The starting design is an antibody Fv set against a YmaF family protein from Heliobacterium mobile. Structures and binding changes here all come from computation, and none was checked by measurement.

Target: MSMLHTHRFSFLTNRAKNHRHRMSGFTTYKADVPGHRHVFFGSTTLSLDHVHFFTNVTGPPVRVRGGEHFHRMRGRTSFILGHSHAYNGRSQLDRDLPTIR

Starting design: VH: EVQLQESGPSLVKPSQTLSLTCSVTGDSITDFLDSWIRKFPGNKLEYMGYIIGEEDRTYHPSLKSRISITRDTSKNQYYLQLNSVTTEDTATYYCASAGLQVWGAGTTVTVSS VL: DIVLTQSPATLSVTPGDSVSLSCRASQSIYRMLHWYQQKSHESPRLLIKYASQKLSGIPSRFSGSGSGTDFTLSINSVETEDFGMYFCQQTASDYFTFGGGTKLEIK

Numbering runs sequentially along each chain rather than by an antibody scheme. Binder residues are marked VH or VL, and unmarked residues are the target's. The VH loops lie across F53, T55–V57 and S78–F79. The VL loops cover F26–K30 and F41, with VL Y30 reaching P98. This Fv is the first working design, and each mutant is built on and compared with the working design of the moment.

The first mutant is VH G99→D + VL F96→M. The glycine grazes F41 and T55, and the phenylalanine rests on T28 and F41. Predicted binding is weaker. The aspartate meets F41, while the methionine hardly reaches either former partner. A charge beside an aromatic ring or the loss of ring packing could be responsible.

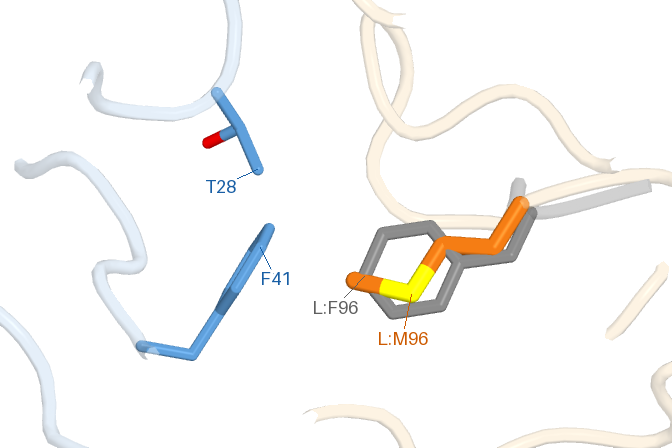
VL F96→M by target T28 and F41, with the old side chain gray, the new one orange and target residues blue. Only one of the repeated predictions is pictured each time, with dashes for its possible hydrogen bonds; the description keeps to bonds found in a majority of the models.

VL M32→H changes a CDR-L1 residue lying against T6, F26 and Y29. It comes out ahead in the prediction and becomes the working design. Histidine keeps those contacts and adds hydrogen bonds to T6 and the T27 backbone, and VL H34 now meets F41. A ring that both packs and hydrogen-bonds probably suits this partly polar site.

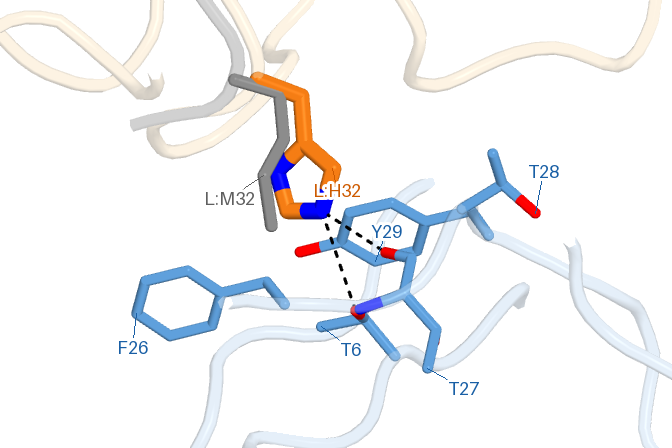
VL M32→H with target T6, F26, T27, T28 and Y29.

In VH D31→S + VH A98→D, the aspartate being replaced skims T55, N56 and R76, and the alanine touches F53. The pair is predicted to impair binding greatly. Serine only brushes T55, and the new aspartate sits against F53. Burying a carboxylate there is a likely cost, though neither substitution is tested alone.

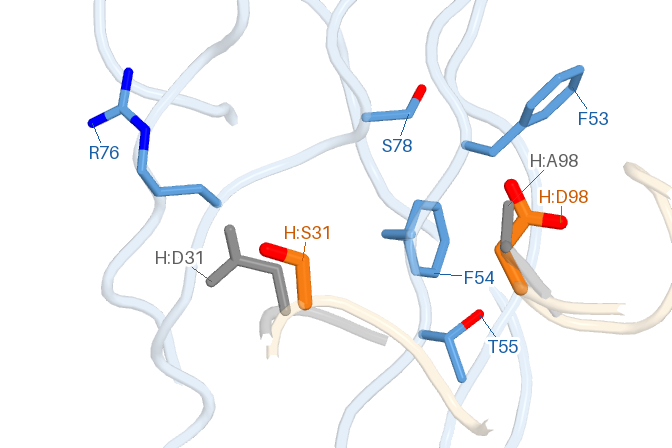
VH A98→D + VH D31→S near target F53, T55 and R76.

VL S28→F + VL Y50→Q alters a serine at the fringe of I100 and a tyrosine that lies on F26 and hydrogen-bonds to its backbone. This mutant comes out behind in the prediction. Phenylalanine gains P98 and I100, and glutamine still touches F26 but lacks the bond. The tyrosine may be worth more than the added peripheral packing.

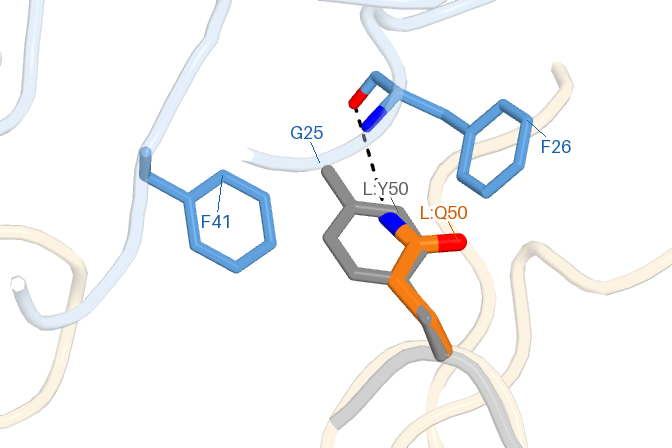
VL Y50→Q with target G25, F26 and F41.

Next is VH F32→Q + VL D94→E, where the phenylalanine contacts T77 and S78 and the aspartate forms a salt bridge with K30. Predicted binding is about the same, so the working design stays. Glutamine hydrogen-bonds to T55 and the R76 backbone, and glutamate keeps the bridge. The new bonds may merely offset lost packing.

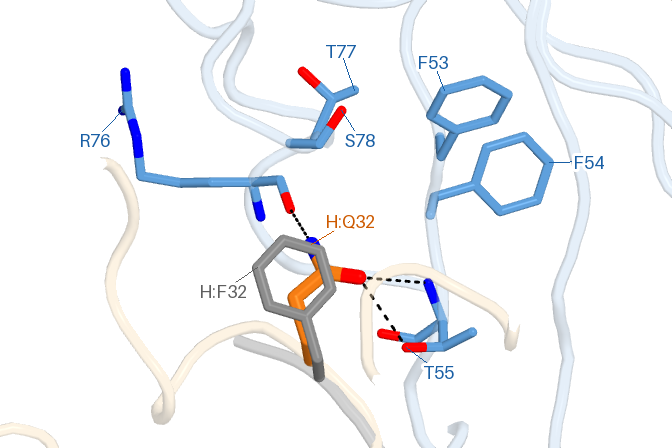
VH F32→Q near target T55, R76, T77 and S78.

VH I52→Y + VL Y30→M replaces an isoleucine on N56 and V57 and a tyrosine spanning F26, Y29, L97 and P98. The prediction puts it far behind. The new tyrosine keeps the isoleucine's partners and adds a hydrogen bond to N56, but methionine holds only L97 and P98. Losing the aromatic contacts with F26 and Y29 is a plausible cause.

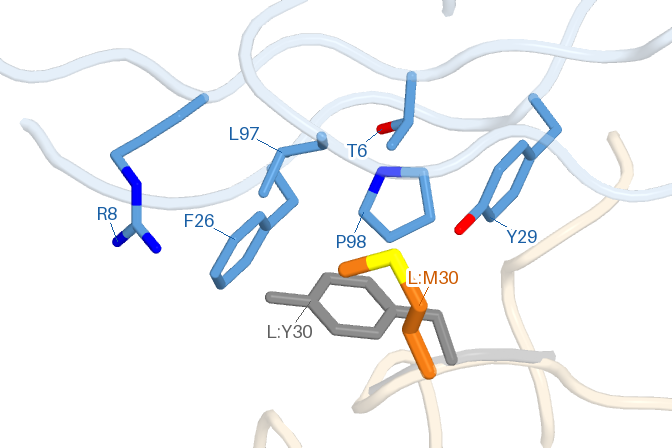
VL Y30→M with target F26, Y29, L97 and P98.

VL D94→E, on its own, lengthens the side chain paired with K30. It comes out level in the prediction and is not kept. The salt bridge survives, suggesting that the flexible lysine accommodates either acid.

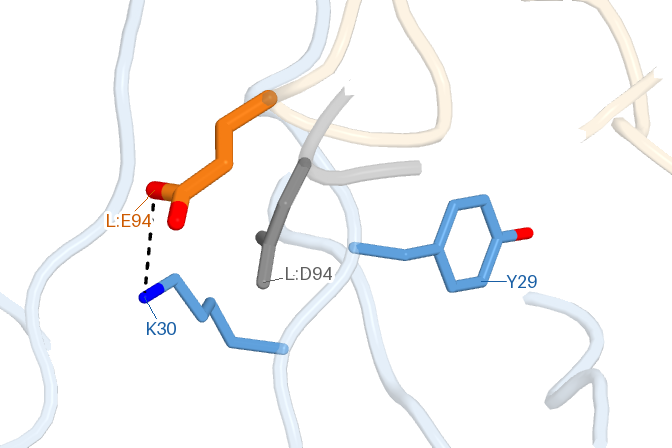
VL D94→E beside target Y29 and K30.

VL H34→N + VL T91→D changes residues that both touch F41. Predicted binding hardly moves, and the pair is set aside. Asparagine has no lasting contact, aspartate stays against F41, and VL K49 now meets F41 and G42. That shift may compensate, and it shows that an acid near F41 is not always costly.

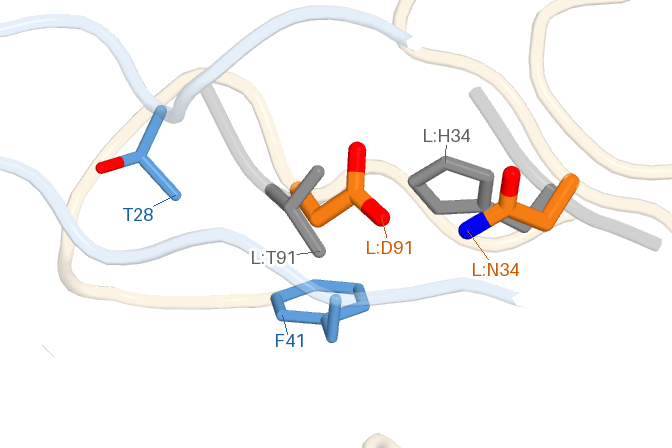
VL T91→D + VL H34→N near target T28 and F41.

VH G99→D + VL D94→F takes out the glycine near F41 and T55 along with the acid paired with K30. Predicted binding is much weaker. The model finds no reliable placement for the complex, so new contacts cannot be read. Phenylalanine cannot form the salt bridge, but VH G99→D also appeared in an earlier losing mutant, so either may be to blame.

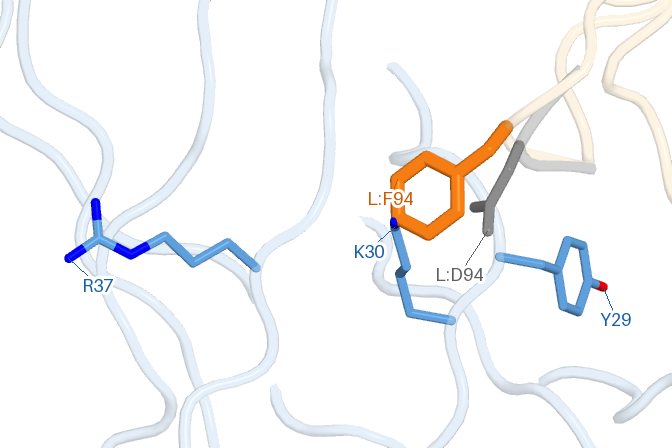
VL D94→F laid onto the earlier design's pose, with target Y29, K30 and R37.

VL Q27→W swaps a glutamine in light contact with I100 and R101 at the target's C-terminus. It is predicted to impair binding. Tryptophan only skims R101, so its bulk seems to buy nothing, though the contacts do not really explain the decline.

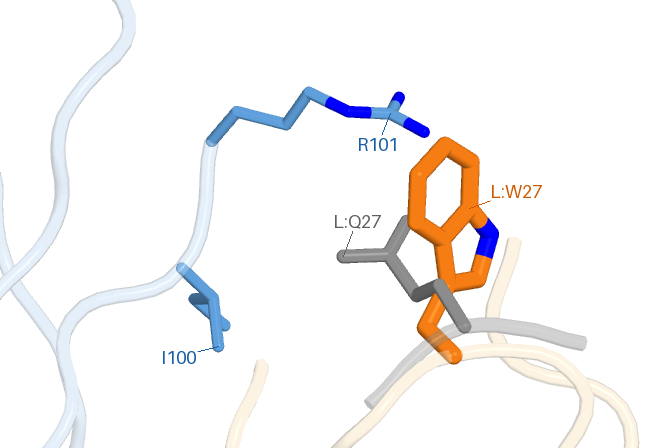
VL Q27→W by target I100 and R101.

In VL K49→N + VL S56→I, the framework lysine hydrogen-bonds to the S43 backbone, and the CDR-L2 serine grazes L46 and V51. Predicted binding is stronger, and both substitutions join the working design. Asparagine gives up the bond and only brushes F41–S43, isoleucine settles against V51, and VL R31 gains F26. The added hydrophobic contact may be the benefit, but neither substitution is isolated.

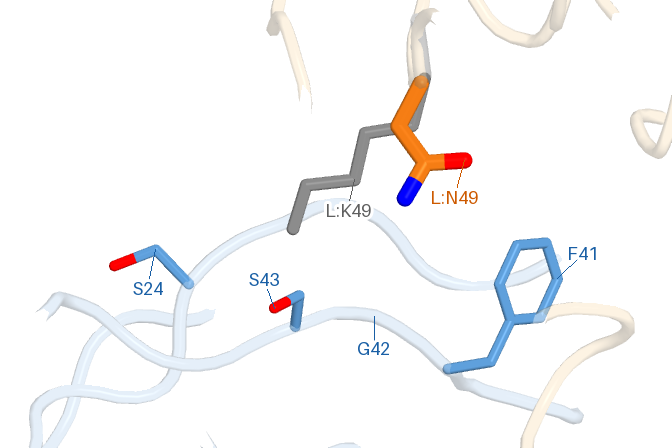
VL K49→N near target S24, F41, G42 and S43.

VH V102→P alters a CDR-H3 residue resting on F53. Predicted binding is essentially unchanged, and valine stays. Proline makes no persistent contact, and VH A98 also leaves F53, while VH F32 and VH L33 pick up T55 and V39. The gains may balance the losses.

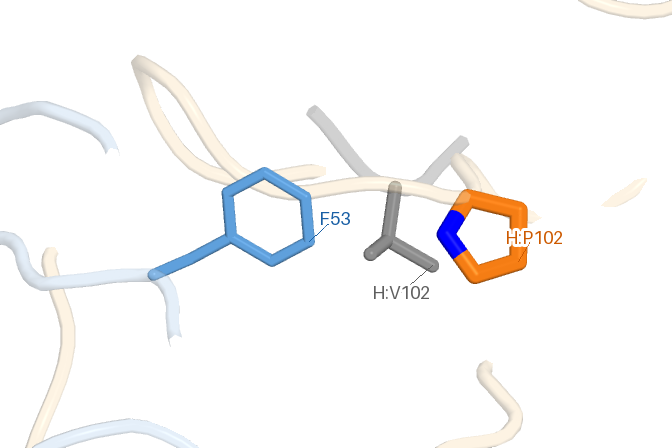
VH V102→P beside target F53.

VH F32→Y + VL Y30→E changes the phenylalanine on S78 and the tyrosine across F26, Y29, L97 and P98. The mutant comes out far behind in the prediction. The new tyrosine still touches S78, but glutamate retains only P98. A charged side chain is probably a poor stand-in for a ring on this largely hydrophobic surface.

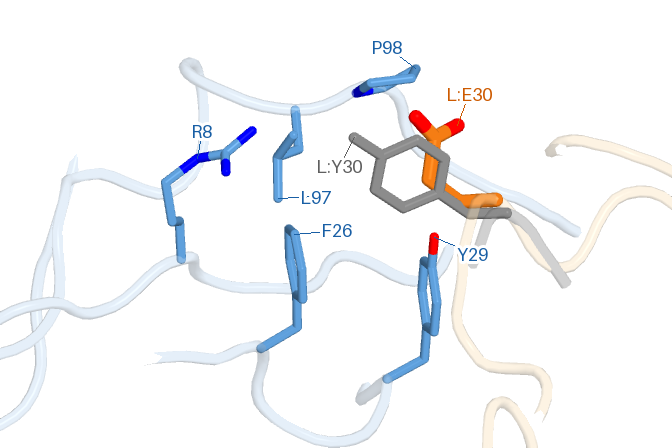
VL Y30→E with target F26, Y29, L97 and P98.

With VH L33→V + VL Q27→G, the leucine's backbone is hydrogen-bonded to T55 and the glutamine is bonded to the R101 backbone. The prediction shows no clear difference, so neither is adopted. Valine lies against T55 and N56, and glycine makes no lasting contact. The glutamine's bond may be dispensable, unless the valine makes up for it.

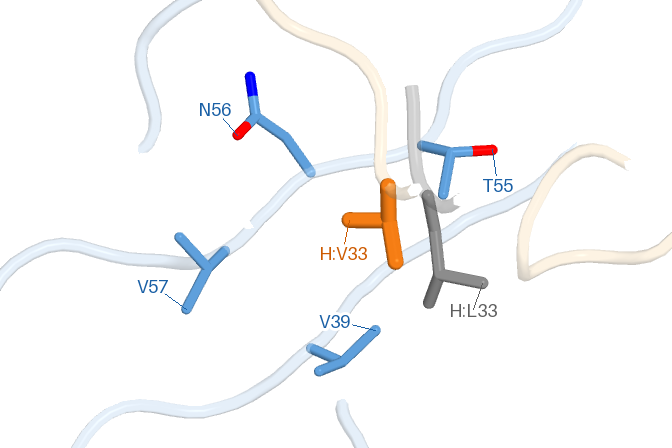
VH L33→V near target V39, T55, N56 and V57.

VL H32→D replaces the histidine that touches T6, F26 and Y29 and hydrogen-bonds to T6 and the T27 backbone. This single change is predicted to impair binding severely. Aspartate only grazes the site, and VL Y30 loses Y29. Since even methionine filled this space, polarity without enough bulk appears insufficient, and the charge may add a penalty.

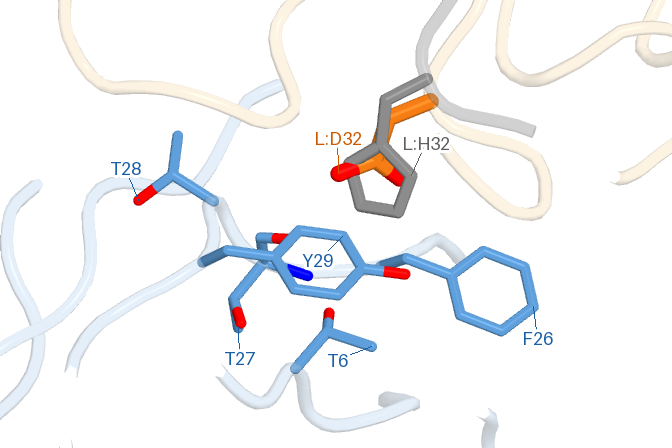
VL H32→D with target T6, F26, T27, T28 and Y29.

VH I52→L reshapes a CDR-H2 side chain touching N56. It ties with the working design in the prediction and is not carried forward. Leucine contacts N56 and V57, so either branched hydrophobic residue seems to serve.

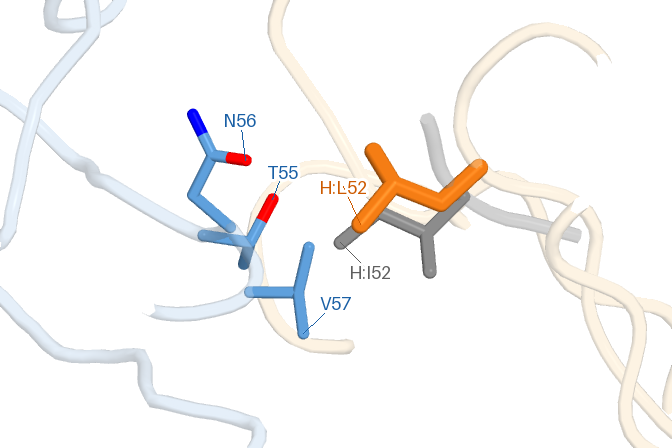
VH I52→L by target T55, N56 and V57.

VL Y30→A + VL L55→E changes the tyrosine on F26, Y29, L97 and P98 and a leucine just within reach of S43. Predicted binding is far weaker. Alanine touches only Y29, while glutamate gains a hydrogen bond to S43. Every mutant lacking VL Y30 falls far behind, which points to the tyrosine, although each carries a second substitution.

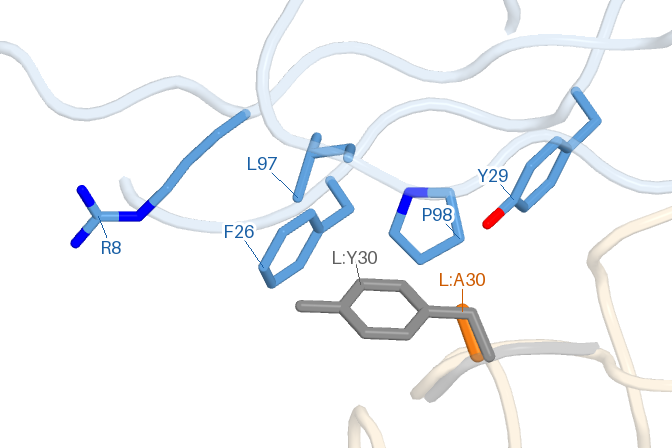
VL Y30→A with target F26, Y29, L97 and P98.

The best design overall carries VL M32→H + VL K49→N + VL S56→I. Its predicted binding is much stronger than that of the start, and its interface is modelled with confidence.

Final design: VH: EVQLQESGPSLVKPSQTLSLTCSVTGDSITDFLDSWIRKFPGNKLEYMGYIIGEEDRTYHPSLKSRISITRDTSKNQYYLQLNSVTTEDTATYYCASAGLQVWGAGTTVTVSS VL: DIVLTQSPATLSVTPGDSVSLSCRASQSIYRHLHWYQQKSHESPRLLINYASQKLIGIPSRFSGSGSGTDFTLSINSVETEDFGMYFCQQTASDYFTFGGGTKLEIK

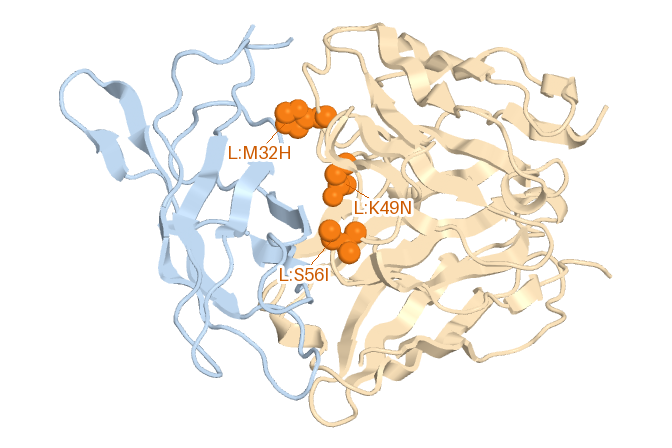
The whole final complex, with the target pale blue, the binder pale orange and side chains that differ from the start as orange spheres.

The predictions favor a binder that covers the target's F26 and Y29 with rings. The clearest case is histidine at VL 32, which packs there while hydrogen-bonding to T6 and the T27 backbone. Paired substitutions also support tyrosine at VL 30, bridging to L97 and P98, and more tentatively tyrosine at VL 50 and phenylalanine at VL 96. Either acid at VL 94 suits K30, and isoleucine at VL 56, against V51, is favored together with asparagine at VL 49.

On the heavy chain, the predictions lean toward keeping VH 98 and VH 99 small and uncharged beside F53 and F41, while VH 32, 33, 52 and 102 accept some variation. They disfavor aspartate at VL 32, smaller or charged replacements at VL 30, and tryptophan at VL 27. New hydrogen bonds elsewhere do not appear to make up for lost aromatic packing around F26 and Y29.